The target was a KEOPS complex subunit, or possibly one domain of it.

Target sequence: MMGKATISIIWKGPKDRAEALLAAISPDDPEDFKAELIEGEEYAQLRISLDGSGLGQSRSSVDDILACLSAAESGMDSID

Starting minibinder sequence: NLSLRVVEVRVYGNLPEEEYEKSERYLSIVIRFEGDFSDKEIDEFVDGVIRSAERMGIPYPIRVERVVLNN

Predicted structure:
């Protein structure tokens, strides 16, 4: 097997926002990555795991996830 | 060579532990490179991740730590 990049993304923030972010990424293809929400009282951790087979694939997956999170946060903060 | 080279890169906010508990938001990304990746390939990948993380609006400076794991 050639090179491999494994990625874990951990986002922490207000619980309501974390739930909205999880919902925003969950209807997508769950086969591409694993996401879980670990809730505290006011804050939560959204953990996303990627198991890429190469740099190009892993880079695209991370960019897509972060772009999706960013878009979801912008939507929550702004008027469409 | 010989054994798999493993490089672990962590991209996260650089705040004192005390301020992490008070922070309303942070982002941490852990990347584990396994195999024969050049430093240039790793640097370019990490730079791209940093740019994407900055779009998330992290409230504190982003720090990068790089650890080479021996096998």
């Amino acid at each position: 097997m050639m090179g491999k990049a494994t990625i874990s993304i951990i986002w922490k923030g207000p619980k309501d926002r974390a739930e909205a972010l999880l919902a925003a990424i969950s209807p997508d293809d769950p086969e591409d990555f694993k996401a879980e929400l670990i809730e505290g009282e006011e804050y939560a951790q959204l953990r996303i795991s990627l198991d890429g087979s190469g740099l190009g694939q892993s880079r695209s997956s991370v960019d897509d996830i972060l772009a999706c999170l960013s878009a979801a946060e912008s939507g929550m903060d702004s008027i469409d | 060579n010989l054994s798999l080279r493993v490089v672990e890169v962590r991209v996260y906010g650089n705040l004192p532990e005390e301020e992490y508990e008070k922070s309303e938001r942070y982002l941490s990304i852990v990347i584990r490179f396994e195999g024969d990746f050049s430093d240039k390939e790793i640097d370019e990948f990490v730079d791209g991740v940093i740019r994407s993380a900055e779009r998330m609006g992290i409230p504190y400076p982003i720090r990068v730590e790089r650890v080479v794991l021996n096998n």

None of these binders was made or assayed, and all structures and outcomes described here were computed.

## Candidate 1: p.Glu34Ser

The starting design served as the initial baseline. Its Glu34, on the second strand, formed a backbone-to-backbone hydrogen bond with target Lys4. The change p.Glu34Ser was predicted to be harmless, and the baseline stayed as it was. Serine kept the bond, probably because pairing between main chains does not require a particular side chain.

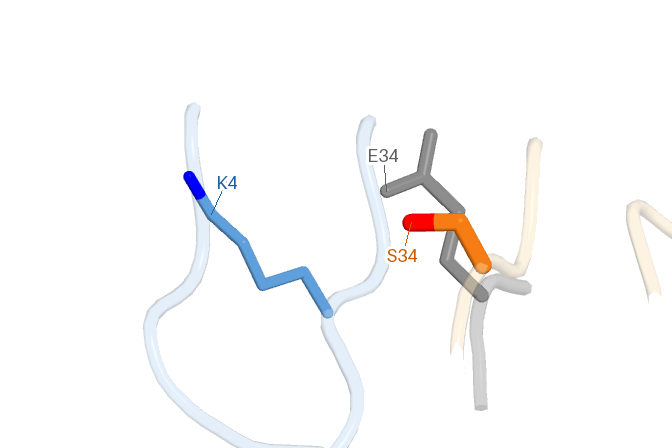
The p.Glu34Ser site beside target Lys4, with the old side chain in gray, the new one in orange and the target residue in blue. Throughout, dashed lines are the polar contacts of just the one model drawn; a bond that most other predictions lack is treated as absent in the text.

## Candidate 2: p.Glu41His

In the binder's second helix, p.Glu41His replaced a glutamate that rested against target Leu55. Predicted affinity was essentially unchanged, so glutamate was retained. Histidine made no lasting contact with the target, suggesting that the contact with Leu55 from this position contributed little.

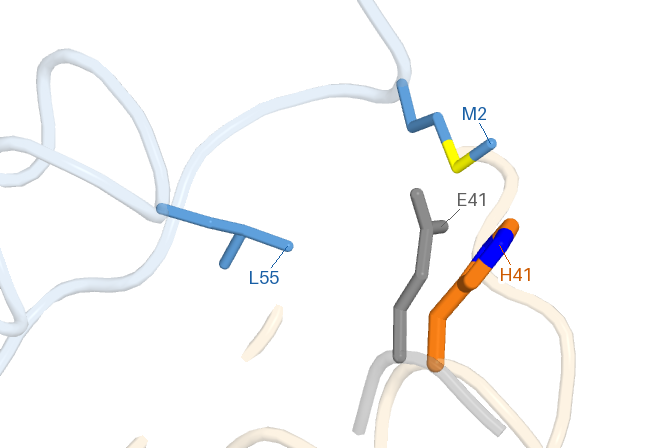
Close-up of p.Glu41His with target Met2 and Leu55.

## Candidate 3: p.Glu24Gln

Binder Glu24 lay in a loop, against target Tyr43. With p.Glu24Gln, the candidate ranked level with the baseline and was not carried forward. Glutamine, similar in shape but uncharged, still met Tyr43, so the negative charge appeared dispensable.

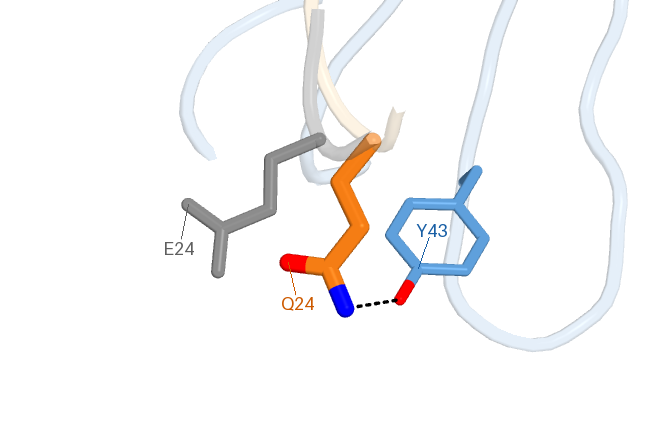
The change p.Glu24Gln next to target Tyr43.

## Candidate 4: p.Arg55Tyr

The change p.Arg55Tyr affected a residue of the binder's second helix that only grazed target Asp63 and Ser70. It was expected neither to help nor to hurt, and arginine stayed. Tyrosine found no stable partner on the target. Such a peripheral position probably had little to lose.

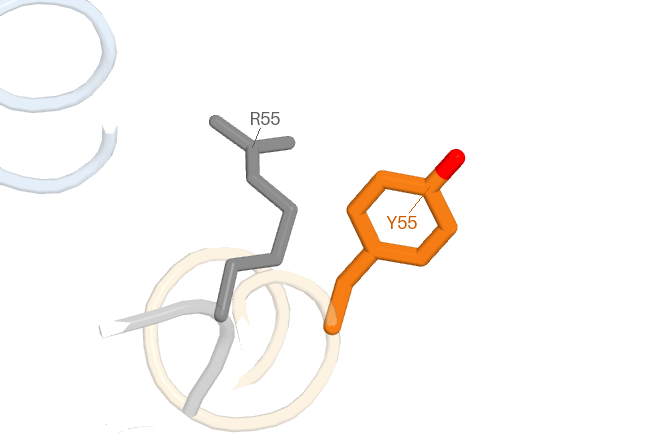
The p.Arg55Tyr site, with the old binder overlaid on the new pose and no target residue near enough to draw.

## Candidate 5: p.Ser28Ile

On the binder's second strand, p.Ser28Ile replaced a serine whose backbone was hydrogen-bonded to that of target Ile10. Predicted affinity increased, and this candidate became the baseline. Isoleucine preserved the backbone bond, while binder Tyr26 gained a hydrogen bond to target Gln45. Side chains that branch at the β-carbon favor an extended backbone, so isoleucine may have steadied the strand that paired with the target.

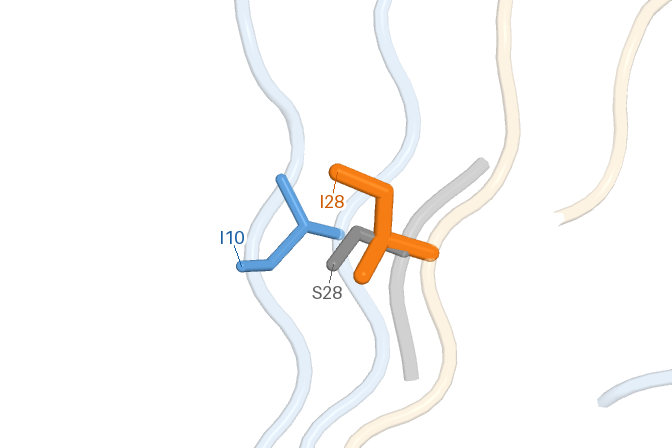
Close-up of p.Ser28Ile and target Ile10.

## Candidate 6: p.Asn1Pro

The binder's N-terminal asparagine, altered by p.Asn1Pro, had no persistent contact with the target. The candidate ranked lower and was set aside. Proline made no such contact either. Elsewhere, binder Met56 gained a backbone hydrogen bond to target Ser70, and binder Glu41 parted from target Leu55. These distant shifts did not clearly explain the result.

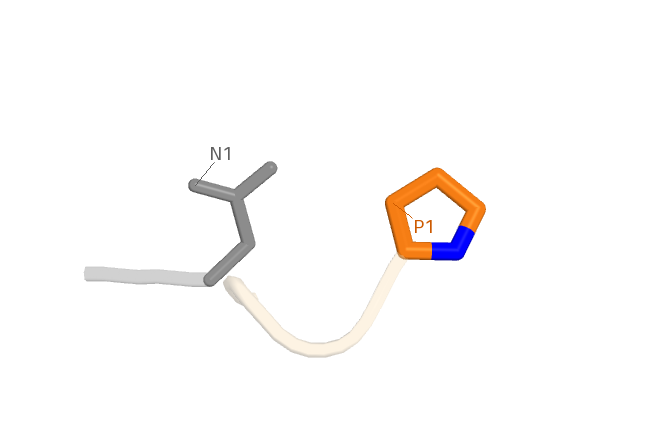
The p.Asn1Pro site, with the old binder superposed on the new pose and no target residue within drawing range.

## Candidate 7: p.Ile29Tyr

Ile29 projected from the binder's second strand to meet both Ile9 on a target strand and Leu66 on a target helix. The change p.Ile29Tyr was predicted to be very harmful and was rejected. Tyrosine kept Leu66 but lost Ile9. Binder Met56 shifted from target Ser70 to Asp63, binder Glu41 left target Leu55, and a salt bridge that the baseline had between binder Glu34 and target Lys4 disappeared. A long ring with a polar tip probably could not fit the hydrophobic space between strand and helix without disturbing its surroundings.

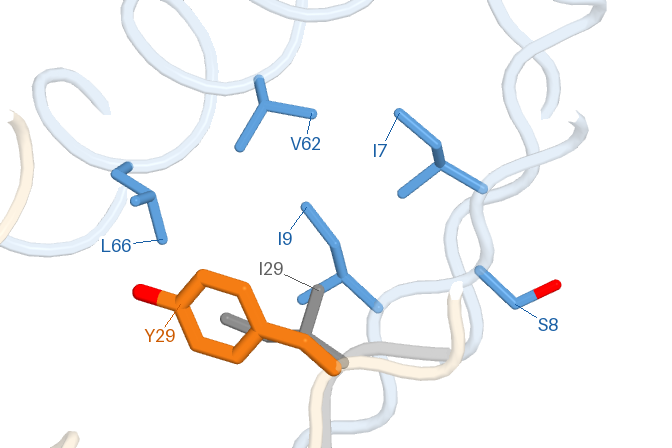
The change p.Ile29Tyr among target Ile7, Ser8, Ile9, Val62 and Leu66.

## Candidate 8: p.Met56Ile

In the binder's second helix, p.Met56Ile replaced a methionine lying against target Leu66 and Ser70. The ranking hardly moved, and methionine was kept. Isoleucine held on to Leu66 and touched Ala67 in place of Ser70, so either hydrophobic residue seemed able to cover this patch. Binder Glu41 again lost target Leu55, here without an evident penalty.

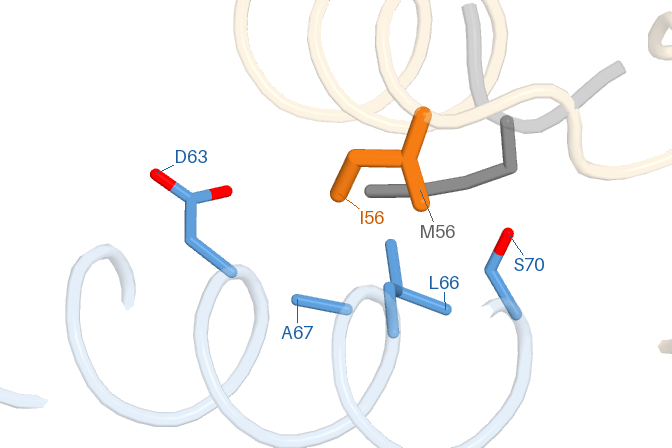
Close-up of p.Met56Ile with target Asp63, Leu66, Ala67 and Ser70.

## Candidate 9: p.Glu34Ala

In the current baseline, binder Glu34 packed against target Lys4 and formed a salt bridge with it, in addition to their backbone bond. The change p.Glu34Ala was expected to hurt and was not adopted. Alanine kept only the backbone bond. Binder Arg55 came close to the like-charged target Arg59, binder Glu41 lost target Leu55, and binder Met56 traded its packing on target Ser70 for a backbone hydrogen bond. Losing the salt bridge may have mattered, which would fit serine having been tolerated in an earlier baseline that lacked it.

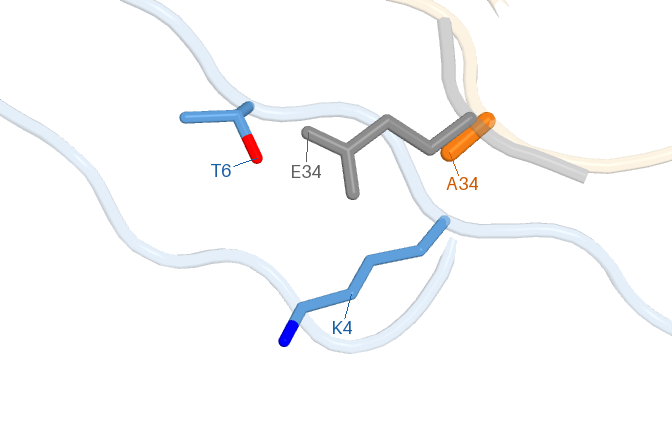
The p.Glu34Ala site with target Lys4 and Thr6.

## Candidate 10: p.Val49Leu

Val49, in the binder's second helix, sat against target Val62 and was lengthened by p.Val49Leu. Predicted affinity decreased, so valine remained. Leucine still touched Val62, but binder Met56 moved its packing from target Ser70 to Asp63 and gained a backbone hydrogen bond to Ser70. Binder Glu41 also lost target Leu55. The added bulk may have nudged the helix out of a close fit.

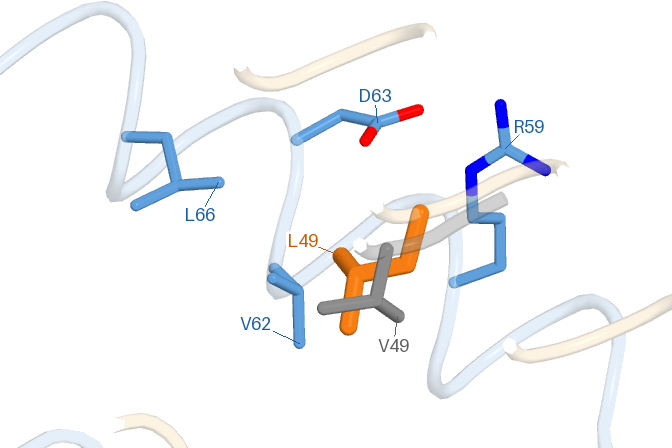
The change p.Val49Leu facing target Arg59, Val62, Asp63 and Leu66.

## Candidate 11: p.Phe37Trp

The change p.Phe37Trp enlarged a binder loop residue that touched target Gly3, Lys4 and Leu55. This candidate ranked below the baseline and was discarded. Tryptophan kept those partners, reached Ala5 and hydrogen-bonded to the backbone of Lys4. However, binder Phe33 and Glu41 both lost target Leu55, and the salt bridge from binder Glu34 broke. The larger ring seemed to win its contacts by crowding its neighbors.

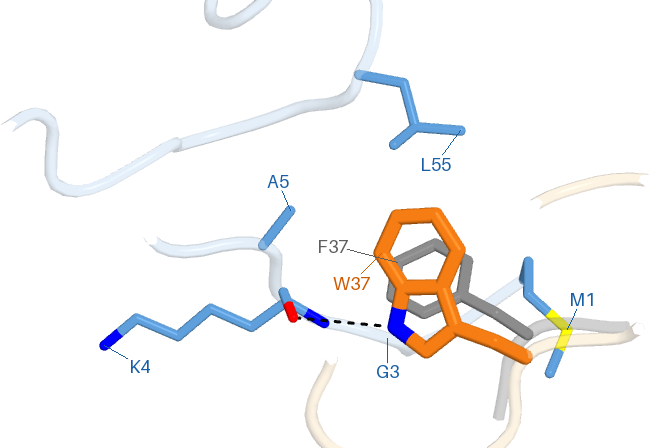
Close-up of p.Phe37Trp with target Met1, Gly3, Lys4, Ala5 and Leu55.

## Candidate 12: p.Pro61Phe

Pro61, on the binder's third strand, made no sustained contact with the target. With p.Pro61Phe, predicted affinity increased greatly, and the candidate became the baseline. Phenylalanine did not engage the target either, but the interface rearranged. Binder Arg25 took over target Trp11 from binder Leu27, which now met target Leu66, and binder Ile28 packed against target Ile10. The contacts of binder Glu24 with target Tyr43 and binder Tyr26 with target Gln45 were lost.

Proline lacks the backbone amide hydrogen used in strand pairing, so replacing it may have improved the binder's own sheet. The contacts alone did not account for so large an effect.

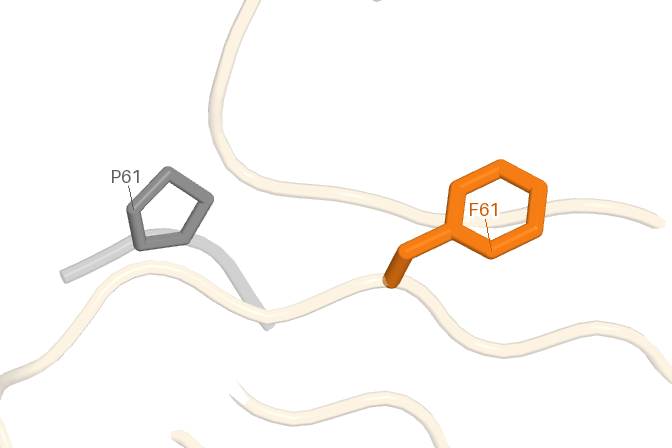
The p.Pro61Phe site, with the old binder laid over the new pose and no target residue close enough to show.

## Candidate 13: p.Phe37Ile

The loop residue Phe37 still touched target Gly3, Lys4 and Leu55 when p.Phe37Ile was introduced. The change was predicted to be helpful and joined the baseline. Isoleucine contacted only Leu55, but its neighbors gained. Binder Glu34 recovered the salt bridge to target Lys4, binder Asp36 formed a backbone-to-backbone hydrogen bond with target Met1, and binder Phe45 reached target Ala5. Taken with the tryptophan result, this suggested that a compact hydrophobic side chain left room for the target's N-terminal segment to settle against the binder.

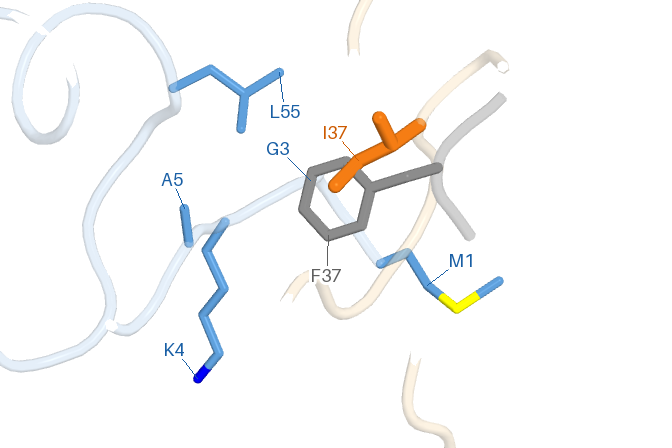
The change p.Phe37Ile near target Met1, Gly3, Lys4, Ala5 and Leu55.

## Candidate 14: p.Asp36Ala

In the same loop, p.Asp36Ala replaced the aspartate whose backbone bonded to target Met1. No real difference in affinity was predicted, and aspartate was retained. Alanine kept that bond and added a backbone bond to target Gly3. The position appeared to act through its main chain, with little need for the carboxylate.

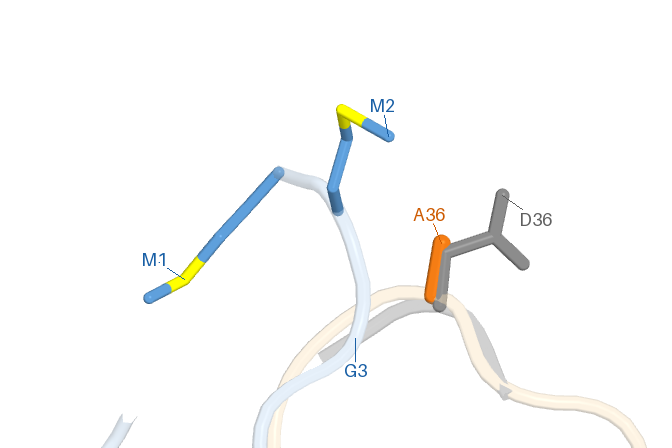
Close-up of p.Asp36Ala with target Met1, Met2 and Gly3.

## Candidate 15: p.Ile28Thr

Binder Ile28 now packed against target Ile10 and Lys12 while maintaining its backbone bond to Ile10. The change p.Ile28Thr was predicted to be neutral, leaving isoleucine in place. Threonine kept both interactions with Ile10 but no longer packed against Lys12. Threonine and isoleucine are β-branched and serine is not, so branching probably mattered more here than hydrophobicity.

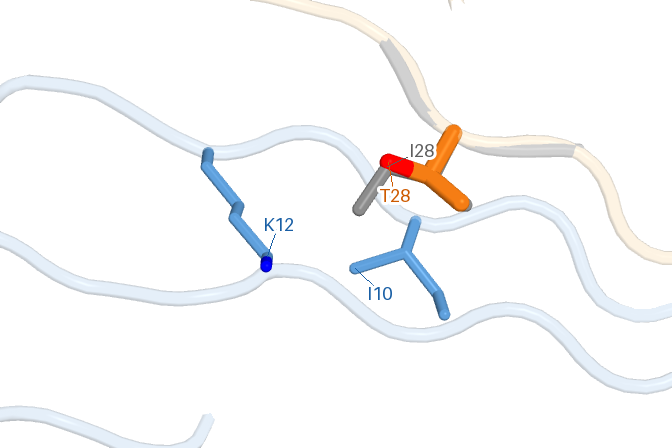
The p.Ile28Thr site beside target Ile10 and Lys12.

## Candidate 16: p.Ile31Val

On the binder's second strand, p.Ile31Val shortened a side chain resting on target Ile7. The candidate ranked alongside the baseline and did not replace it. Valine still reached Ile7, although binder Glu34 lost its salt bridge and binder Val49 lost target Val62. Either branched hydrophobic residue seemed adequate, and the salt bridge was apparently not essential in every setting.

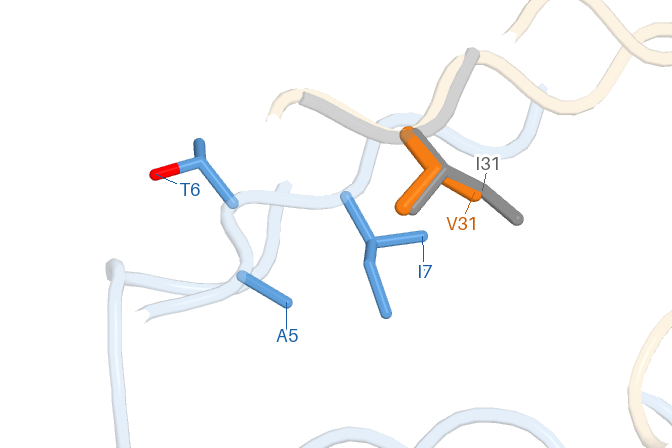
Close-up of p.Ile31Val with target Ala5, Thr6 and Ile7.

## The resulting design and the target's preferences

The best design was candidate 13, carrying p.Ser28Ile, p.Pro61Phe and p.Phe37Ile. It ranked far higher than the starting design, and its interface was predicted with confidence.

Final minibinder sequence: NLSLRVVEVRVYGNLPEEEYEKSERYLIIVIRFEGDISDKEIDEFVDGVIRSAERMGIPYFIRVERVVLNN

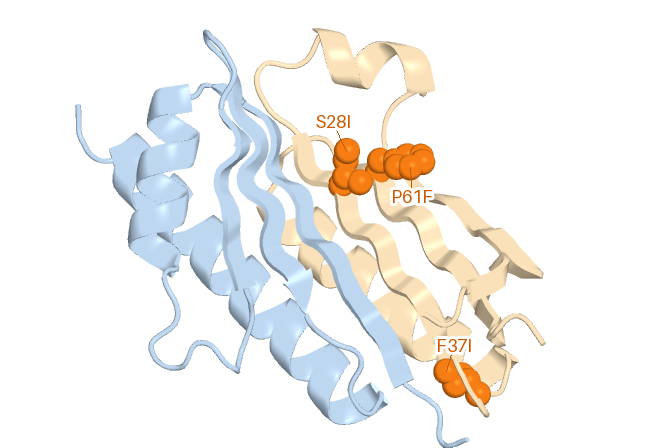
The whole final complex, with the target in pale blue, the binder in pale orange and the side chains that differ from the start as orange spheres.

The predictions favored a binder that extended the target's sheet, with binder residues 26, 28, 30, 32 and 34 pairing through their backbones with target Lys12, Ile10, Ser8, Thr6 and Lys4. Position 28 did best with a β-branched residue, and glutamate at 34 offered a sometimes useful salt bridge. On the strand's hydrophobic face, Ile29 met target Ile9 and Leu66, isoleucine or valine at 31 met Ile7, and Phe33 met Ala5 and Leu55. A compact hydrophobic residue at 37 also covered Leu55.

The binder's second helix completed the modelled interface. Phe45 spanned the target's strand and helix, Val49 met target Val62, and methionine or isoleucine at 56 covered Leu66. Polar contacts from binder Ser52 to target Asp63 and binder Arg25 to target Glu73 persisted, although neither binder position was varied. Positions 24, 36, 41 and 55 tolerated the substitutions tried.

Away from the interface, the predictions strongly favored phenylalanine over proline at binder position 61, and they disfavored proline at position 1. At the interface, they argued against alanine at 34 and, most consistently, against excess bulk: tyrosine at 29, tryptophan at 37 and leucine at 49.